The target was a DUF1413 domain-containing protein from Eubacteriales.

Target sequence: MDLLSRAIGRLETLDSNTQFILEDLFTSKEWSNLQNLNQTYSLGRSFKKVVDLNVLSVEALPDNGGTQRYKKI

Starting nanobody, numbered sequentially along the chain: QLQLVETGGGLVKPGGSLRLSCVVSGFTVGDNLMAWVRQAPGKELEWVSSIIASYGAEYYEDSVKGRFTISTDNAKNTLYLQMSSLKPEDTAVYYCARLEVYPDDHVSFHWGQGTQVTVSS

The predicted pose of the binder on its target:
Amino acid sequence: MDLLSRAIGRLETLDSNTQFILEDLFTSKEWSNLQNLNQTYSLGRSFKKVVDLNVLSVEALPDNGGTQRYKKI
Amino acid sequence: QLQLVETGGGLVKPGGSLRLSCVVSGFTVGDNLMAWVRQAPGKELEWVSSIIASYGAEYYEDSVKGRFTISTDNAKNTLYLQMSSLKPEDTAVYYCARLEVYPDDHVSFHWGQGTQVTVSS
């Protein structure tokens, strides 16, 4: 089970209309480990691309210059 | 070799039910992001539903929520779409799809040949 599939599966833990960033789908320990392995940037790009394919109940929120924000639909 | 084969389409009256099947080979259906997409005559592809069965994660487009159910059977390596309360606007070719992620973070879907669903009086 790869990291992208794990992130997508964790969307089930969010209520409808919840705004989130990718980091919110992981525990602090898991996220720190991904940072230490230099995997967060690649995961973030892949996750955004899947959201943009419109195959999840997730909306990418407008760019505000910071970390990409999403909304669970 | 990776293959996806859709079956179960047909002609049905409004309010009817159908179950679509997608038998896959070359990968384990439950460990992948799988989807059903559809294309109505003269329209672009429309996402219908997605599943990662190993995480119990299911997602539905708003117009099919409560009417369609996506599922898998790992023993048969098969993806299903149970469709109920069918409407004329559900008329389309339905495709089974698997998301692929490449080392360069490029993503794409691998599609089957499709199965026709026609909902008409």

All structures and binding effects described here were predicted by computation, not measured.

## Trial 1: Val107 to aspartate

The starting design, the first template, received aspartate in place of Val107 in CDR3. The valine's contacts were unknown, since the binder could not be placed reliably on the target. Predicted affinity was essentially unchanged, and the template was kept. The mutant's placement was also uncertain, leaving nothing to interpret.

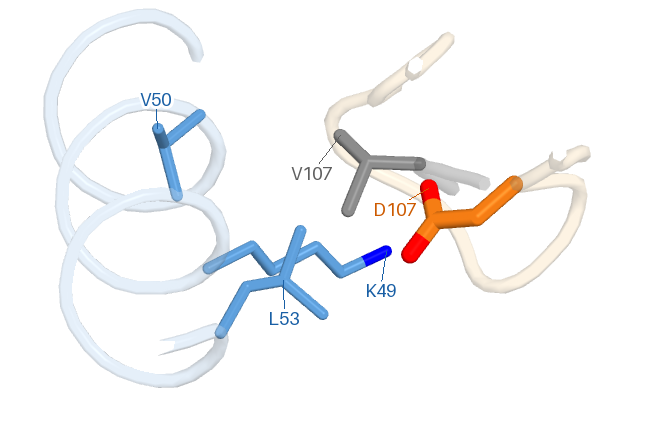
Binder Val107 (old side chain, gray) and aspartate (new, orange), with target Lys49, Val50 and Leu53 (blue). In every panel, a dashed line is a polar contact in that particular model; the text counts only contacts that most of the models share.

## Trial 2: Tyr59 to phenylalanine

Phenylalanine went in place of Tyr59 in CDR2, whose contacts were likewise unknown. The mutation was computed to be favorable and entered the template. The binder now had a defined position, with its Phe59 against target Ile8, Leu11 and Leu56. This nonpolar patch probably suited a ring with no hydroxyl to bury.

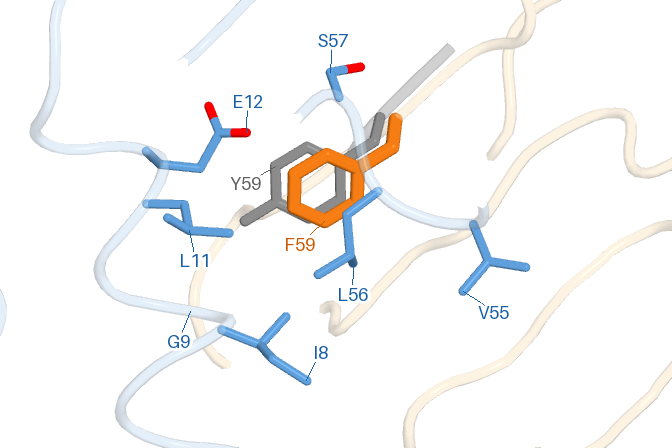
Phenylalanine in place of binder Tyr59, with target Ile8, Leu11, Leu56 and neighbors.

## Trial 3: Glu58 to threonine

The binder received threonine in place of Glu58, a CDR2 residue with a backbone hydrogen bond to target Glu12. Predicted affinity increased, and threonine was carried forward. It only grazed Glu12, but binder Leu33 now met target Leu56, and binder Asp105 gained a backbone hydrogen bond to target Lys49. Removing a negative charge near Glu12 may have relieved repulsion.

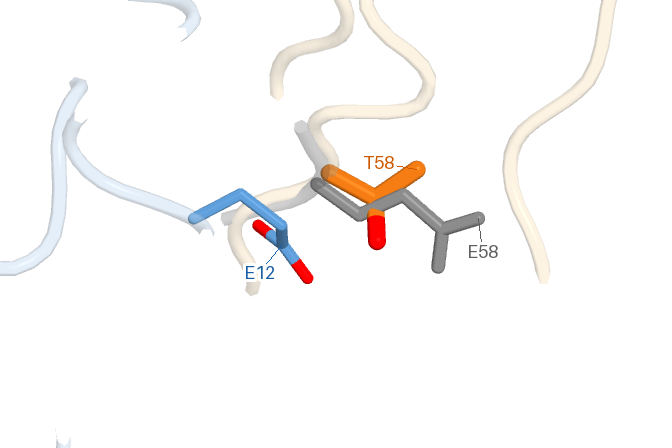
Threonine in place of binder Glu58, with target Glu12.

## Trial 4: Phe109 to glycine

Glycine was tried in place of Phe109, which rested on target Leu53 and Val55 from CDR3. This was computed to be unfavorable and was dropped. Glycine made no lasting contact, and binder Leu33 left target Leu56, although binder Val107 reached target Leu53. The likely cost was the loss of nonpolar cover over Val55.

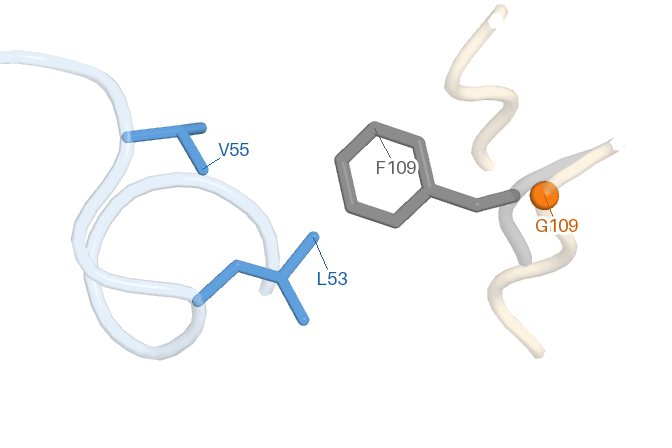
Glycine in place of binder Phe109, with target Leu53 and Val55.

## Trial 5: Tyr55 to lysine

Lysine went in place of Tyr55, whose CDR2 ring lay across target Met1, Ser5, Arg6 and Gly9. Predicted affinity hardly moved, so the template stood. Lysine touched only Ser5; binder Val107 gained target Leu53, while binder Leu33 lost target Leu56. The ring's broader contact apparently added little, or its loss was offset.

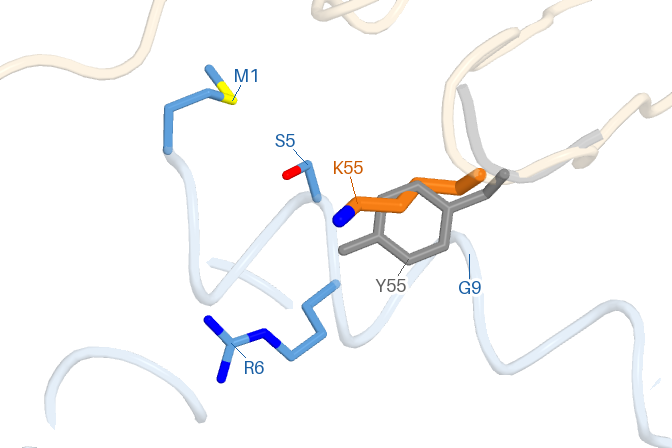
Lysine in place of binder Tyr55, with target Met1, Ser5, Arg6 and Gly9.

## Trial 6: Gly56 to arginine

CDR2 received arginine in place of Gly56, which just brushed target Glu12. The mutation was computed to be neutral and was not kept. Arginine also only brushed Glu12, and binder Val107 and Leu33 shifted as in trial 5. No salt bridge formed, which may explain why the opposite charge brought no benefit.

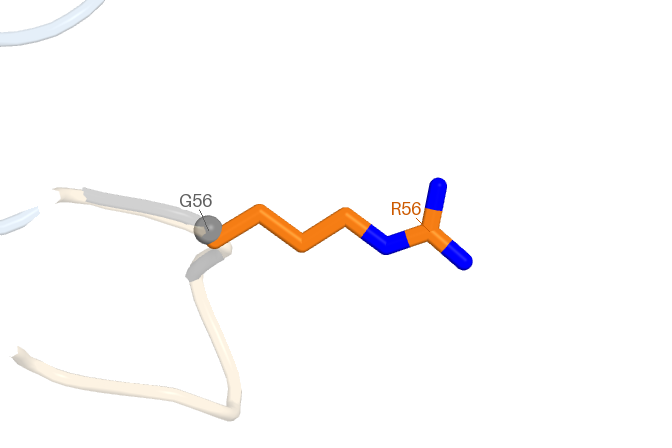
Arginine in place of binder Gly56, with no target residue near enough to draw.

## Trial 7: Tyr55 to phenylalanine

Phenylalanine in place of binder Tyr55 removed the hydroxyl from the ring covering target Met1, Ser5, Arg6 and Gly9. Predicted affinity stayed level, and tyrosine remained. Phenylalanine kept all those contacts except Met1, suggesting that the hydroxyl was dispensable.

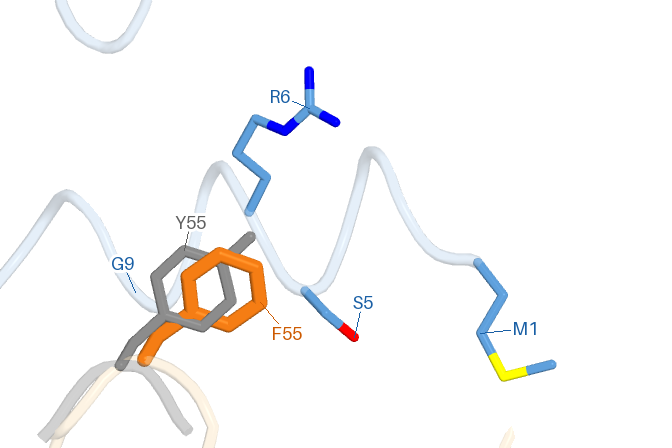
Phenylalanine in place of binder Tyr55, with target Met1, Ser5, Arg6 and Gly9.

## Trial 8: Phe109 to leucine

Leucine was tried in place of Phe109, the CDR3 residue on target Leu53 and Val55. Predicted affinity increased greatly, making this the template. Leucine held Val55, while binder Val107 took up Leu53. That Val107 contact had appeared earlier without benefit, so it could hardly explain the gain alone. Taken with the glycine result, this suggested that the site needed a nonpolar side chain but fitted leucine better than a large, rigid ring.

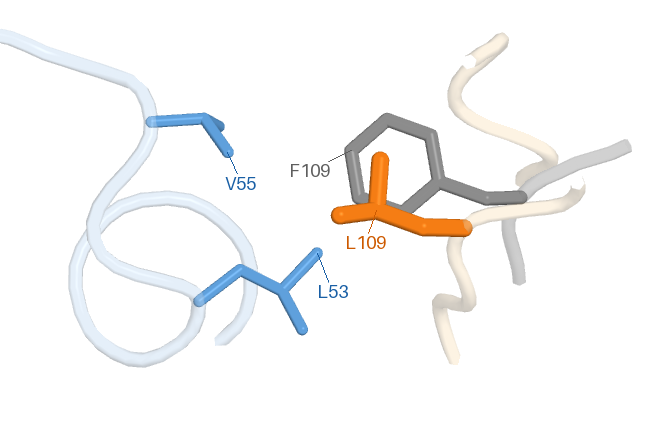
Leucine in place of binder Phe109, with target Leu53 and Val55.

## Trial 9: Asp105 to methionine

Methionine went in place of Asp105 in CDR3. The aspartate lay against target Ser42 and Arg45, with a hydrogen bond to the serine and a salt bridge to the arginine. The mutation was computed to be strongly unfavorable, and aspartate stayed. Methionine still touched both residues and made a backbone hydrogen bond to target Lys49, but both original polar interactions vanished, and binder Ala57 lost target Glu12. Packing apparently could not replace the carboxylate's charge and hydrogen bonding.

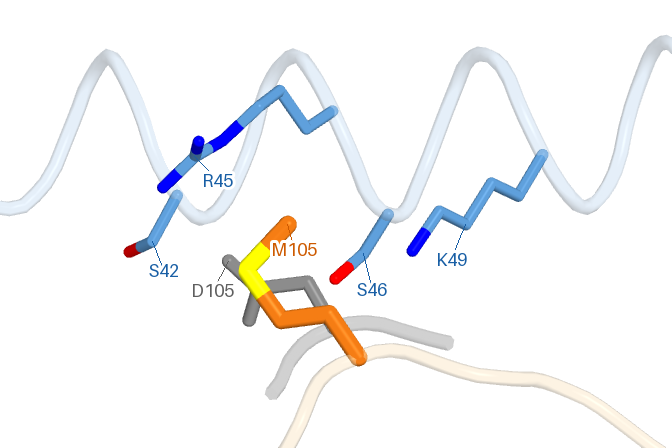
Methionine in place of binder Asp105, with target Ser42, Arg45, Ser46 and Lys49.

## Trial 10: Leu33 to isoleucine

CDR1 received isoleucine in place of Leu33, which contacted target Ile8 and Leu56. Predicted affinity decreased, so leucine was retained. Isoleucine merely skimmed target Ser5 and Ile8. Although equal in size, it branches closer to the backbone, and that shape probably kept it from reaching Leu56.

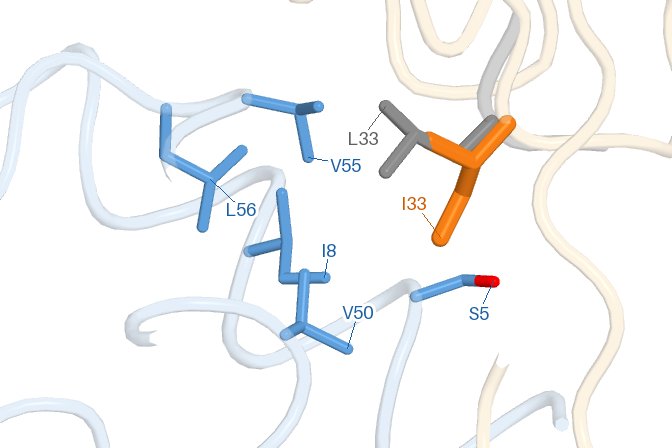
Isoleucine in place of binder Leu33, with target Ser5, Ile8, Val50, Val55 and Leu56.

## Trial 11: Ala57 to leucine

Leucine was put in place of Ala57, a CDR2 residue lying against target Gly9 and Glu12. A large decrease in predicted affinity followed, and the template was kept. The binder could no longer be positioned with confidence, so its new contacts were unknown. Glycine lets a partner approach a helix closely, and there was probably room for a methyl group but not for leucine.

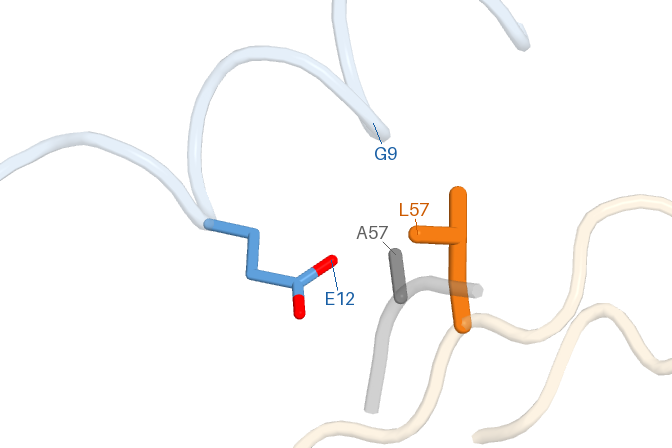
Leucine in place of binder Ala57, with target Gly9 and Glu12.

## Trial 12: Ile52 to leucine

Leucine went in place of Ile52, which met target Ser5 and Ile8 from CDR2. This was computed to be favorable and joined the template. Leucine had the same partners, while binder Phe59 additionally reached target Ser57. The altered branching may have let the loop settle better, though the contacts did not establish a cause.

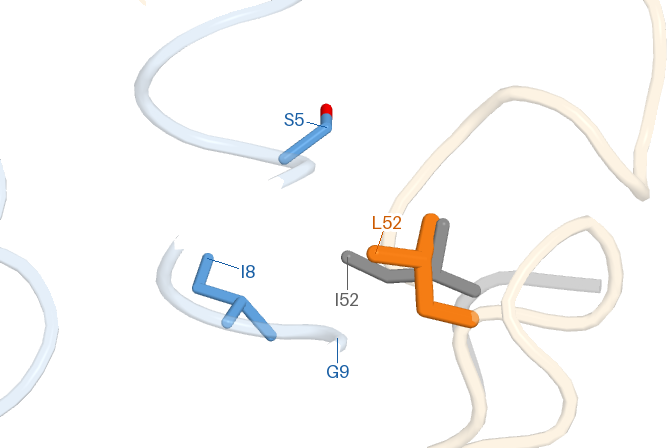
Leucine in place of binder Ile52, with target Ser5, Ile8 and Gly9.

## Trial 13: Phe59 to glutamate

The binder received glutamate in place of Phe59, whose ring touched target Ile8, Leu11, Leu56 and Ser57. Predicted affinity decreased sharply, and the mutation was discarded. Glutamate kept only Ser57, to which it hydrogen bonded, and sat near the like charge of target Glu12; binder Ala57 also lost target Gly9. Lost nonpolar packing and added repulsion probably both contributed.

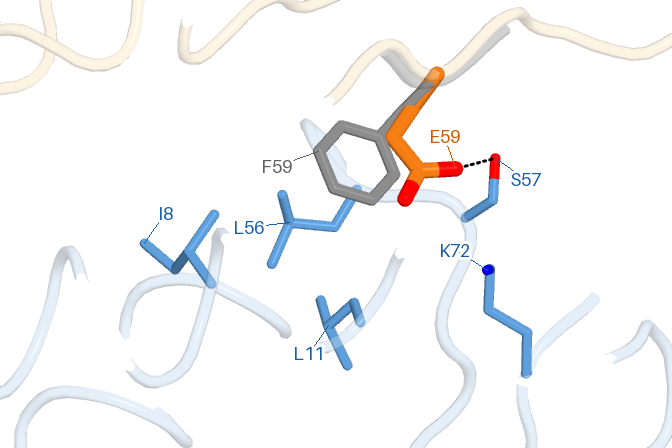
Glutamate in place of binder Phe59, with target Ile8, Leu11, Leu56, Ser57 and Lys72.

## Trial 14: Thr58 to tyrosine

Tyrosine was tried in place of binder Thr58, which in this template had a backbone hydrogen bond to target Glu12. The computed effect was neutral, and threonine stayed. The bond persisted; binder Leu109 gained target Leu53, and binder Phe59 lost target Ser57. With two dissimilar uncharged residues serving about equally, avoiding negative charge seemed to matter more here than size.

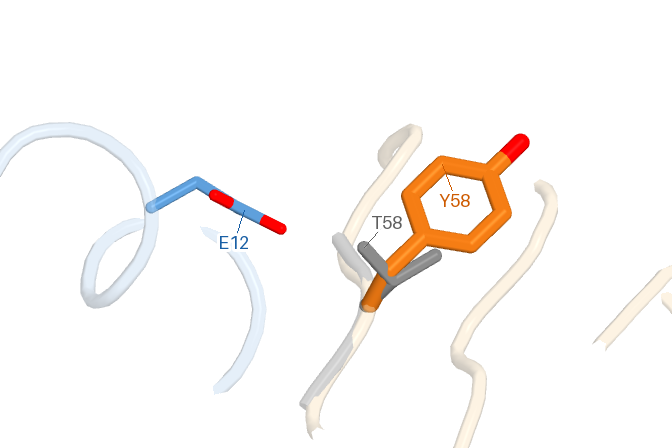
Tyrosine in place of binder Thr58, with target Glu12.

## Trial 15: Tyr55 to phenylalanine again

Phenylalanine in place of binder Tyr55 was tested in the updated template, where tyrosine touched target Ser5, Arg6 and Gly9. There was no appreciable change in predicted affinity, and the template stood. Phenylalanine kept those partners and added target Met1, while binder Leu109 gained target Leu53. Again the hydroxyl appeared unimportant.

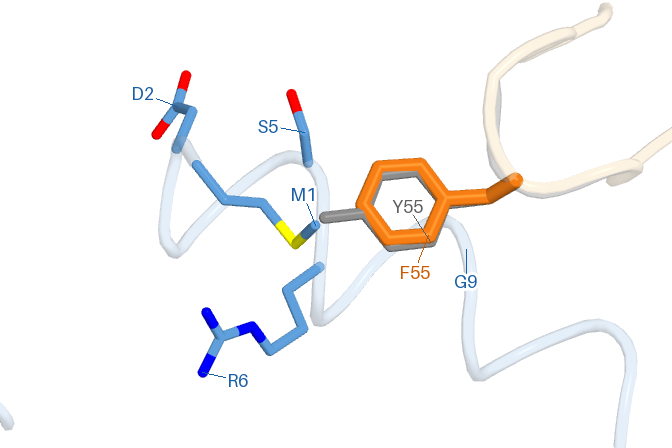
Phenylalanine in place of binder Tyr55, with target Met1, Asp2, Ser5, Arg6 and Gly9.

## Trial 16: Gly30 to serine

CDR1 received serine in place of Gly30, which had no persistent target contact. The mutation was computed to be neutral and was left out. Binder Asp105 gained a hydrogen bond to target Ser46, but the new serine found no stable partner, probably because it lay outside the interface.

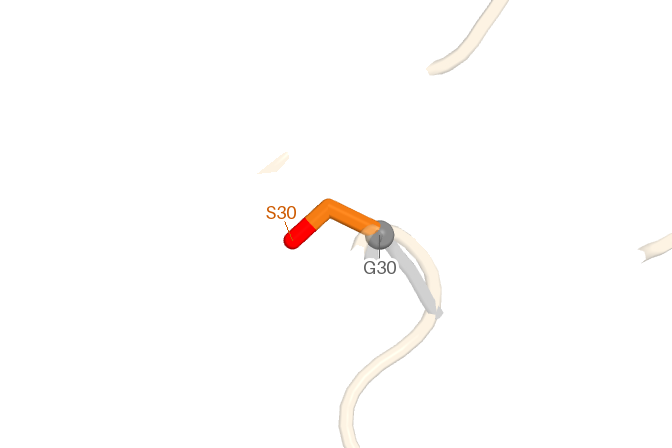
Serine in place of binder Gly30, with no target residue near enough to draw.

## The resulting design

The best design carried Leu52, Thr58, Phe59 and Leu109. Its predicted affinity was far above that of the starting nanobody, and its interface was modeled with confidence.

Final sequence: QLQLVETGGGLVKPGGSLRLSCVVSGFTVGDNLMAWVRQAPGKELEWVSSILASYGATFYEDSVKGRFTISTDNAKNTLYLQMSSLKPEDTAVYYCARLEVYPDDHVSLHWGQGTQVTVSS

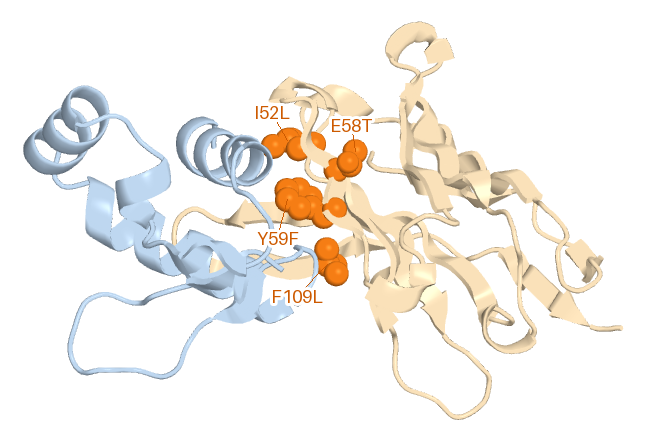
The whole final complex, with the target pale blue, the binder pale orange and the side chains that differ from the start as orange spheres.

## What the target favored

The predictions favored well-fitted nonpolar side chains over target Ile8, Leu11, Val55 and Leu56: phenylalanine at binder position 59 and leucines at 33, 52 and 109. They also favored a small binder residue, alanine, at 57 against target Gly9, and aspartate at 105 to pair with target Ser42 and Arg45.

Binder Trp47, Ser50 and Tyr60 engaged the target loop from Asn54 to Ser57, and binder Leu99, Val101 and Val107 added nonpolar contacts, though their contributions to this interface were not tested. Binder positions 30, 55 and 56 tolerated the substitutions tried.

The binder features to avoid, according to the predictions, were negative charge at 58 or 59 near target Glu12, a ring hydroxyl at 59, bulk at 57, isoleucine at 33 or 52, loss of the carboxylate at 105, and either glycine or phenylalanine at 109.